# Designing a minibinder against a Bradyrhizobium 4Fe-4S dicluster domain-containing protein

The target is a 4Fe-4S dicluster domain-containing protein from Bradyrhizobium.

Target sequence: MNESCPEQVATVSSASACVERHGVVCRRCVEACEHSAIRILAREKLGAVIDAAACTGCGDCIPVCPVEAIALAPRDRIALVSELANLVVHNG

Starting binder sequence: QQQQQIIKQIQIIQQQKYQQAYFAKQFLKQINKQGGNKGGKEKIIKKFNKSQRKLDKKLNKKEKQYKKQAAKQGLKKKVKAVKKKVKKQFQQQ

Structure prediction before any mutation:
């Protein structure tokens, strides 16, 4: 039983799909997370943002998202994918 | 009897929370379909958001009330089970 270090974390795989990013109140993922790992950054127009350190990988936020913008991903892979996405955007 | 009613009310509240998320999705779709002036859209969005926040507060308050009653009756595990059941039901839609 290895419960002290989650292997997977929730990530916003389709941030542009998040209803909150478009100015419509939803909050279902925030309300579903019992670890308070999710915030809405509406002022920054980022929508739902997940704190990987607080996330346990339970996946409770995934089915409540009406636009399926949230998925589980391996913790190690999230950092790498973010770095690659930033490089592509900045180099293009 | 009384225990079953408490669990049923919690189930209904969870179902309503999922429906609230569905309404937000449909509302965004409707707003995006409409062309027209931004001022009109923003006023309608503001009104919808106010209604959503009000409903969210009402549902959270009722859920807290029934969860307290469930705790007094020793039903914490049953509450967790019914929340899981509702979550699974909406995953299958």
């Amino acid at each position: 039983m290895n419960e002290s270090c989650p292997e997977q974390v929730a990530t916003v795989s389709s941030a542009s799909a998040c209803v909150e990013r478009h100015g419509v109140v939803c909050r279902r993922c925030v309300e579903a997370c019992e670890h308070s790992a999710i915030r809405i950054l509406a002022r920054e127009k980022l929508g739902a943002v997940i704190d990987a350190a607080a996330c346990t990988g339970c996946g409770d936020c995934i089915p409540v998202c009406p636009v399926e913008a949230i998925a589980l991903a391996p913790r190690d892979r999230i950092a790498l994918v973010s770095e690659l996405a930033n490089l592509v955007v900045h180099n293009g | 009897q009384q225990q079953q009613q408490i669990i049923k009310q919690i189930q209904i509240i969870q179902q309503q929370k999922y429906q609230q998320a569905y309404f937000a999705k449909q509302f965004l779709k409707q707003i995006n379909k409409q062309g027209g002036n931004k001022g009109g859209k923003e006023k309608i969005i503001k009104k919808f958001n106010k209604s959503q926040r009000k409903l969210d507060k009402k549902l959270n308050k009722k859920e807290k009330q029934y969860k307290k009653q469930a705790a007094k009756q020793g039903l914490k595990k049953k509450v967790k089970a019914v929340k899981k059941k509702v979550k699974k039901q909406f995953q299958q839609q």

All structures and binding effects described here are computed predictions, not measurements.

## Trial 1: Y18Q and K57R

Swapped into the starting binder, Y18Q and K57R greatly boost predicted binding. On helix 1, Y18 lies against target P63 and V64, whereas the slimmer, polar glutamine only grazes them and target R28. Binder K17 trades an unfavorable approach to target R28 for a salt bridge with target E31. Position 57, on helix 2, makes no lasting contact either way. The improved charge pairing may explain the gain, though neither substitution is tested alone. Both are carried forward.

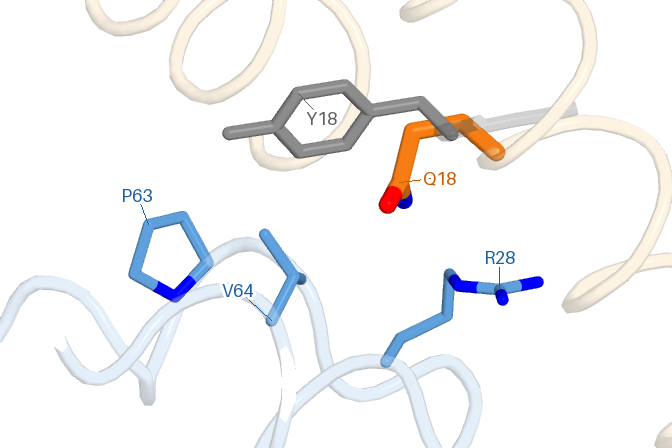
Y18Q beside target R28, P63 and V64, with the old side chain gray, the new one orange and target residues blue. Each close-up shows one of several predicted models, with close polar atoms joined by dashes; the text goes by what most predictions agree on, which may be fewer bonds.

## Trial 2: Q16K and K87A

The variant with Q16K and K87A shows a predicted loss of affinity against the best design so far. The binder adopts a different pose, in which A87 on helix 3 lacks the lysine's contact with target P63. Position 16, on helix 1, has no steady partner before or after. This pair alone cannot show which substitution moves the binder, and it is set aside.

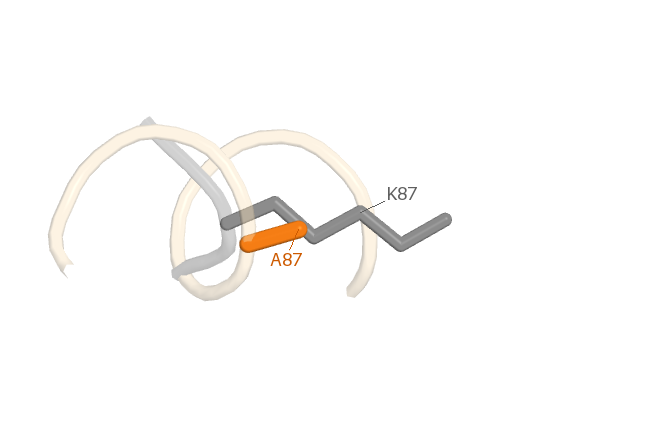
K87A, with the old binder laid onto the new pose and no target residue close enough to draw.

## Trial 3: F48L and D56A

The F48L and D56A mutant should bind far less avidly than the best design so far. No reliable pose emerges, so only the old contacts offer clues. On helix 2, F48 rests against target V24, and D56 forms a salt bridge with target R28, though it also lies near the like-charged E31. Shrinking the hydrophobic side chain while removing the charge plausibly weakens two anchors at once. Neither substitution is kept.

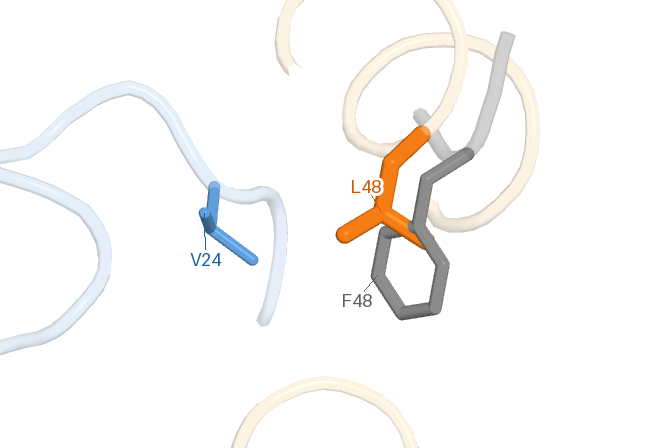
F48L near target V24, with the variant laid onto the earlier design's pose.

## Trial 4: A21V and K87N

Against the target, the form with A21V and K87N is predicted to perform far worse than the best design so far. Binder A21, on helix 1, nestles against target R28 and P66, where a branched valine may not fit. Asparagine may also lose the contact of K87 with target P63. The variant cannot be placed with confidence, so both ideas remain inferences, and the pair is dropped.

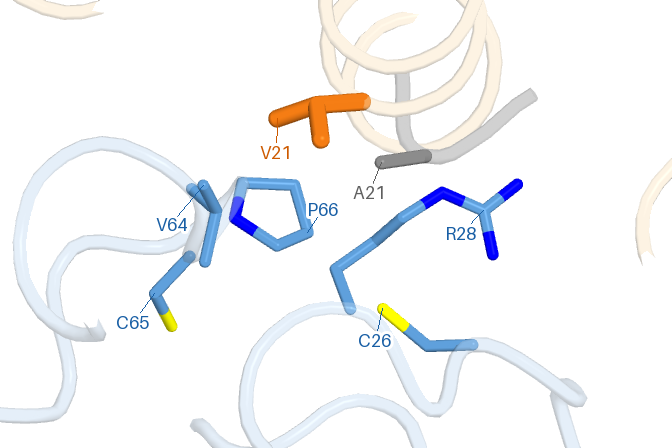
A21V beside target C26, R28, V64, C65 and P66.

## Trial 5: A24L and F48M

With A24L and F48M, the binder is expected to bind much more loosely. Binder A24, on helix 1, lightly brushes target V19, V24 and V25. Leucine might seem suited to these valines, but the model finds no dependable binding mode. It may need more room than exists, or flexible methionine may replace the F48 ring poorly against target V24. Both are discarded.

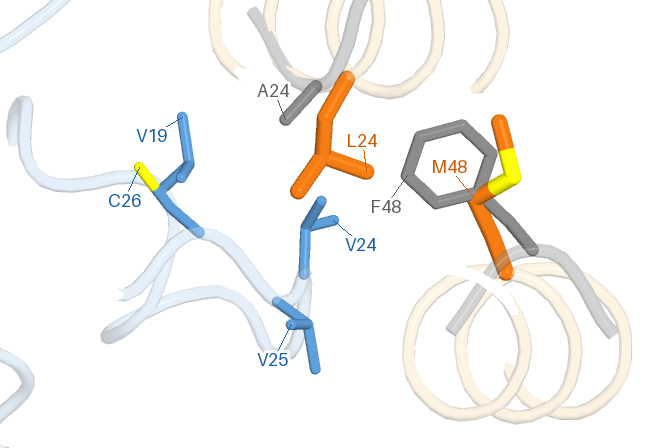
F48M and A24L near target V19, V24, V25 and C26, with the variant laid onto the earlier design's pose.

## Trial 6: A24L and R53Q

Introducing A24L and R53Q severely impairs predicted binding. The original R53, on helix 2, lies against target V25, while the variant has no trustworthy pose. A24L has now fared badly with two different partners, which suggests crowding beside the target's valines without clearing R53Q. The best design so far stands.

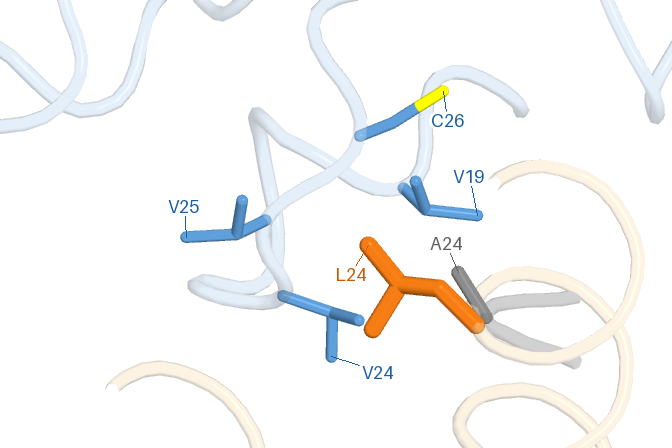
A24L near target V19, V24, V25 and C26, with the variant laid onto the earlier design's pose.

## Trial 7: A21F and D56E

The A21F and D56E variant shows a large predicted loss of affinity. Its placement is too uncertain to reveal new contacts. Phenylalanine puts a bulky ring where alanine meets target R28 and P66, and glutamate keeps the charge that pairs with target R28 but extends its reach. Both larger residues tried at binder position 21 accompany heavy losses, consistent with a tight space, though each comes with another substitution. Neither is retained.

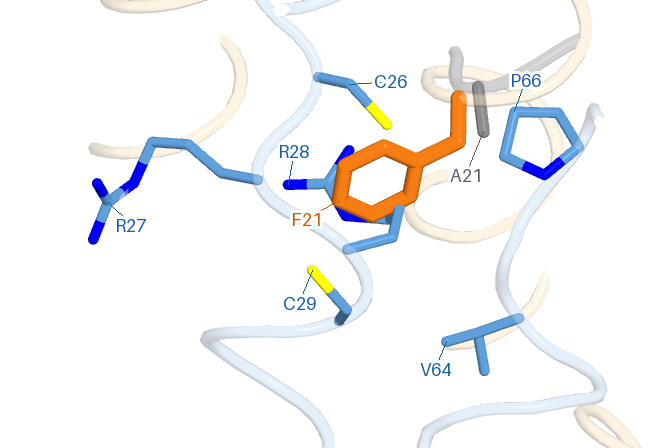
A21F near target C26, R27, R28, C29, V64 and P66, with the variant laid onto the earlier design's pose.

## Trial 8: K87A

The K87A mutant should bind more avidly than the best design so far. Lysine contacts target P63, whereas alanine fits against both P63 and V64. Binder K80 and K84 gain salt bridges with target D60, and binder Q52 meets target V25. Binder R53 loosens from target V25, and binder N60 loses a hydrogen bond to target E31.

A small nonpolar side chain probably lets helix 3 settle more snugly. Because K87A helps alone, the loss in trial 2 points to Q16K, at least in that combination. K87A is carried forward.

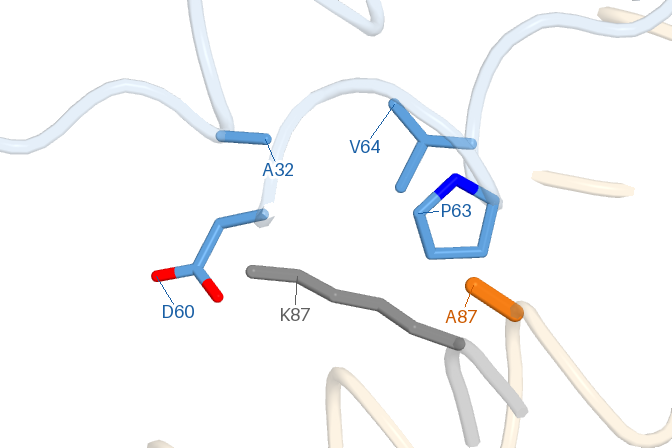
K87A beside target A32, D60, P63 and V64.

## Trial 9: K25Y and R53H

The form with K25Y and R53H is predicted to perform worse than the best design so far. On helix 1, K25 lies along target P66 and V67, while tyrosine keeps V67 but exchanges P66 for V19. Histidine at binder position 53 engages target V25 more fully than arginine, but binder Q52 loses that contact. The new contacts apparently fail to compensate for those displaced, and the pair is left out.

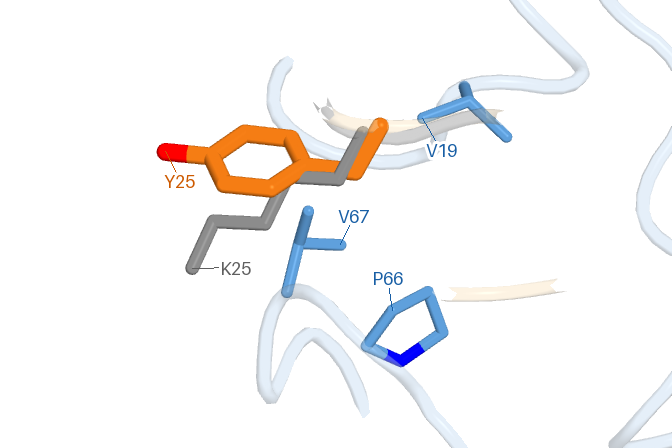
K25Y beside target V19, P66 and V67.

## Trial 10: A24P and Q91Y

Once A24P and Q91Y are introduced, the modelled binder holds the target much more loosely. Locally, both add contact: proline presses against target V19 and V24, and tyrosine on helix 3 reaches target I62 and E68 as well as P63, the glutamine's partner. However, binder K17 stops packing against target R28, binder K25 leaves target P66, and binder K80 loses its salt bridge with target D60. Proline lacks a backbone hydrogen-bond donor and may distort helix 1, though the tyrosine could also shift the fit. Neither is kept.

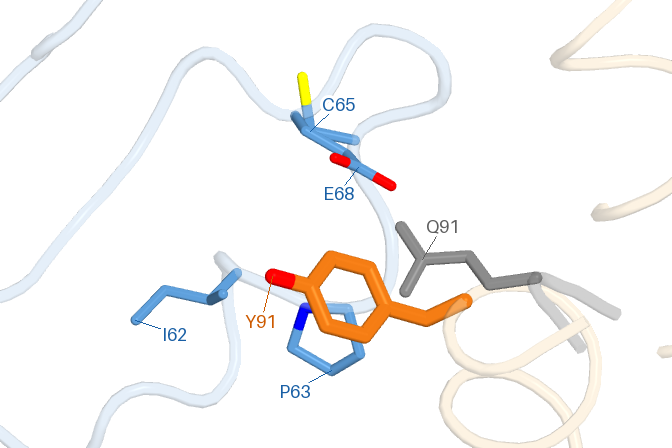
Q91Y beside target I62, P63, C65 and E68.

## Trial 11: N32Q and K80R

Swapped into the best design so far, N32Q and K80R boost predicted binding. On helix 3, K80 forms salt bridges with target E34 and D60. Arginine keeps only the D60 bridge but also packs against that residue, as its broad, flat charged group is suited to do. On helix 1, Q32 just reaches target H22, where the shorter asparagine has no steady contact. Either could contribute, and both are carried forward.

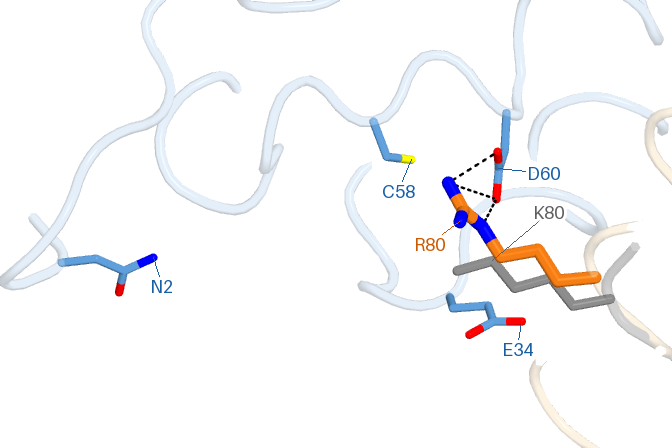
K80R beside target N2, E34, C58 and D60.

## Trial 12: K61R and Q73H

The variant with K61R and Q73H has about the same predicted affinity as the best design so far. Both positions lie on helix 2 and make no persistent target contact before or after, which fits the neutral result. They are not adopted.

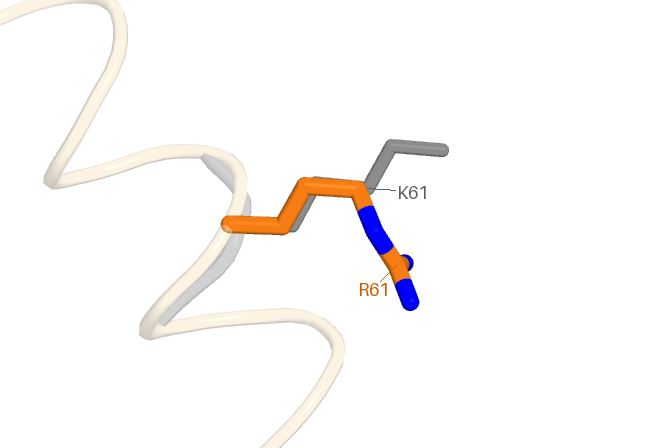
K61R, with no target residue close enough to draw.

## Trial 13: A87V

The A87V mutant should bind less avidly than the best design so far. Valine meets target P63 and V64 just as alanine does, but binder R80 no longer packs against target D60. The extra bulk may hold helix 3 slightly away. Since alanine outperforms both lysine and valine in single substitutions, small size seems to matter more here than added hydrophobic surface. Alanine stays.

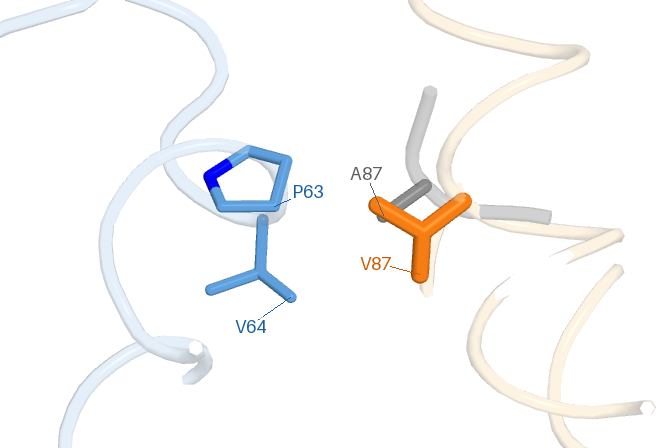
A87V beside target P63 and V64.

## Trial 14: Q18Y and Y22V

The form with Q18Y and Y22V is predicted to perform far worse than the best design so far. By now, binder Q18 packs against target V64 and hydrogen-bonds to its backbone, whereas the restored tyrosine only skims target P63 and V64. One turn along helix 1, Y22 covers target P66, which the shorter valine scarcely reaches.

Binder R80 and A87 also lose packing against target D60 and V64, respectively, although binder N60 regains its hydrogen bond to target E31. The result agrees with trial 1 in favoring glutamine, but losing the ring against proline could matter as much. Both substitutions are dropped.

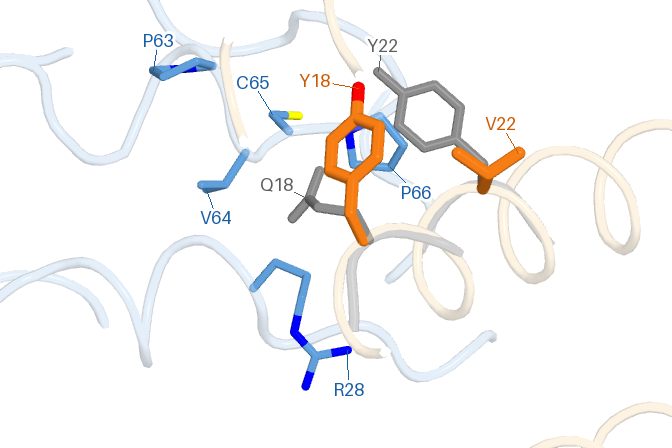
Q18Y and Y22V beside target R28, P63, V64, C65 and P66.

## Trial 15: N49L and K84L

With N49L and K84L, the binder is expected to bind far more loosely. On helix 2, N49 hydrogen-bonds to the backbone of target G23 and V25 and rests against V25. Leucine is similar in size, but its side chain cannot make those bonds. Binder K84 has only glancing contact with target D60 and P63. Losing the amide is the likelier cause, though no convincing pose is available to confirm it. The pair is set aside.

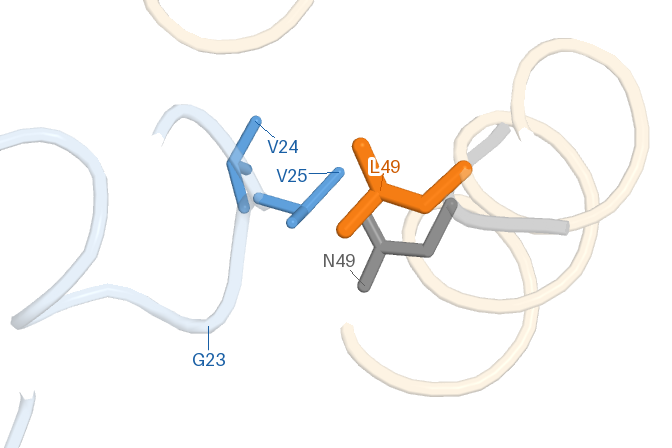
N49L near target G23, V24 and V25, with the variant laid onto the earlier design's pose.

## Trial 16: N49T and N60H

Introducing N49T and N60H sharply impairs predicted binding. Again the binder has no well-defined placement. Threonine is polar, but its short, branched side chain probably cannot reproduce the amide's bonds to target G23 and V25. Binder N60, on helix 2, hardly touches target E31. Two heavy losses involving N49 suggest that its geometry matters, although neither isolates it. Neither substitution is kept.

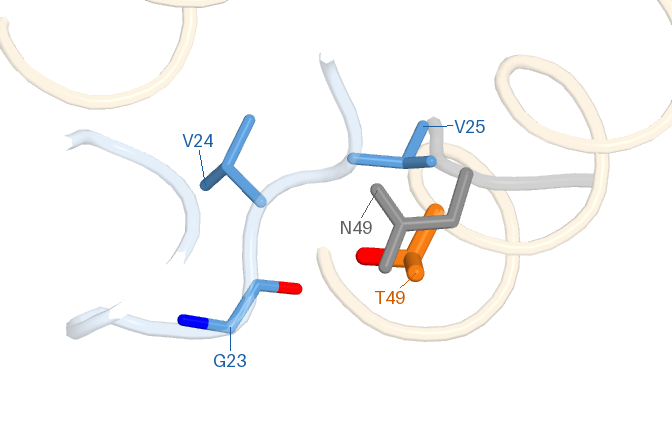
N49T near target G23, V24 and V25, with the variant laid onto the earlier design's pose.

## The resulting design

The best design overall comes from trial 11 and carries Y18Q, N32Q, K57R, K80R and K87A. It is predicted to bind far better than the starting binder, with a confidently modelled interface.

Final binder sequence: QQQQQIIKQIQIIQQQKQQQAYFAKQFLKQIQKQGGNKGGKEKIIKKFNKSQRKLDRKLNKKEKQYKKQAAKQGLKKKVRAVKKKVAKQFQQQ

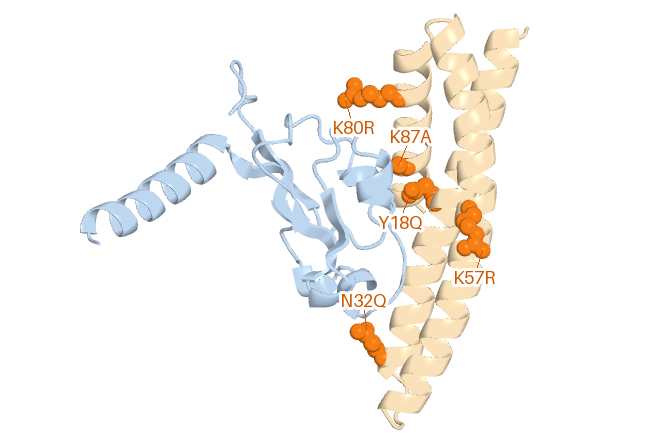
The whole final complex, with the target pale blue, the binder pale orange and side chains that differ from the start as orange spheres.

## What this target wants from a binder

The predictions favor covering two largely nonpolar patches while hydrogen-bonding to their exposed backbone. At the target loop from G23 to V25, binder F27, L28 and F48 supply hydrophobic side chains around V24, Q52 lies against V25, and the N49 amide bonds to the backbone. At the patch from target P63 to V67, binder Q18 and K25 combine packing with backbone hydrogen bonds, Y22 covers P66, and A87 and Q91 meet P63.

Complementary charges flank these patches in the model: binder K17 pairs with target E31, binder D56 with target R28, and binder R80 with target D60.

The predictions also favor alanine at binder position 87 and, on the weaker evidence of paired substitutions, at 21 and 24. They argue against bulk at these sites, proline within helix 1, and replacing N49, F48 or D56. Extra local contact is not favored when it comes at the expense of contacts elsewhere in the interface.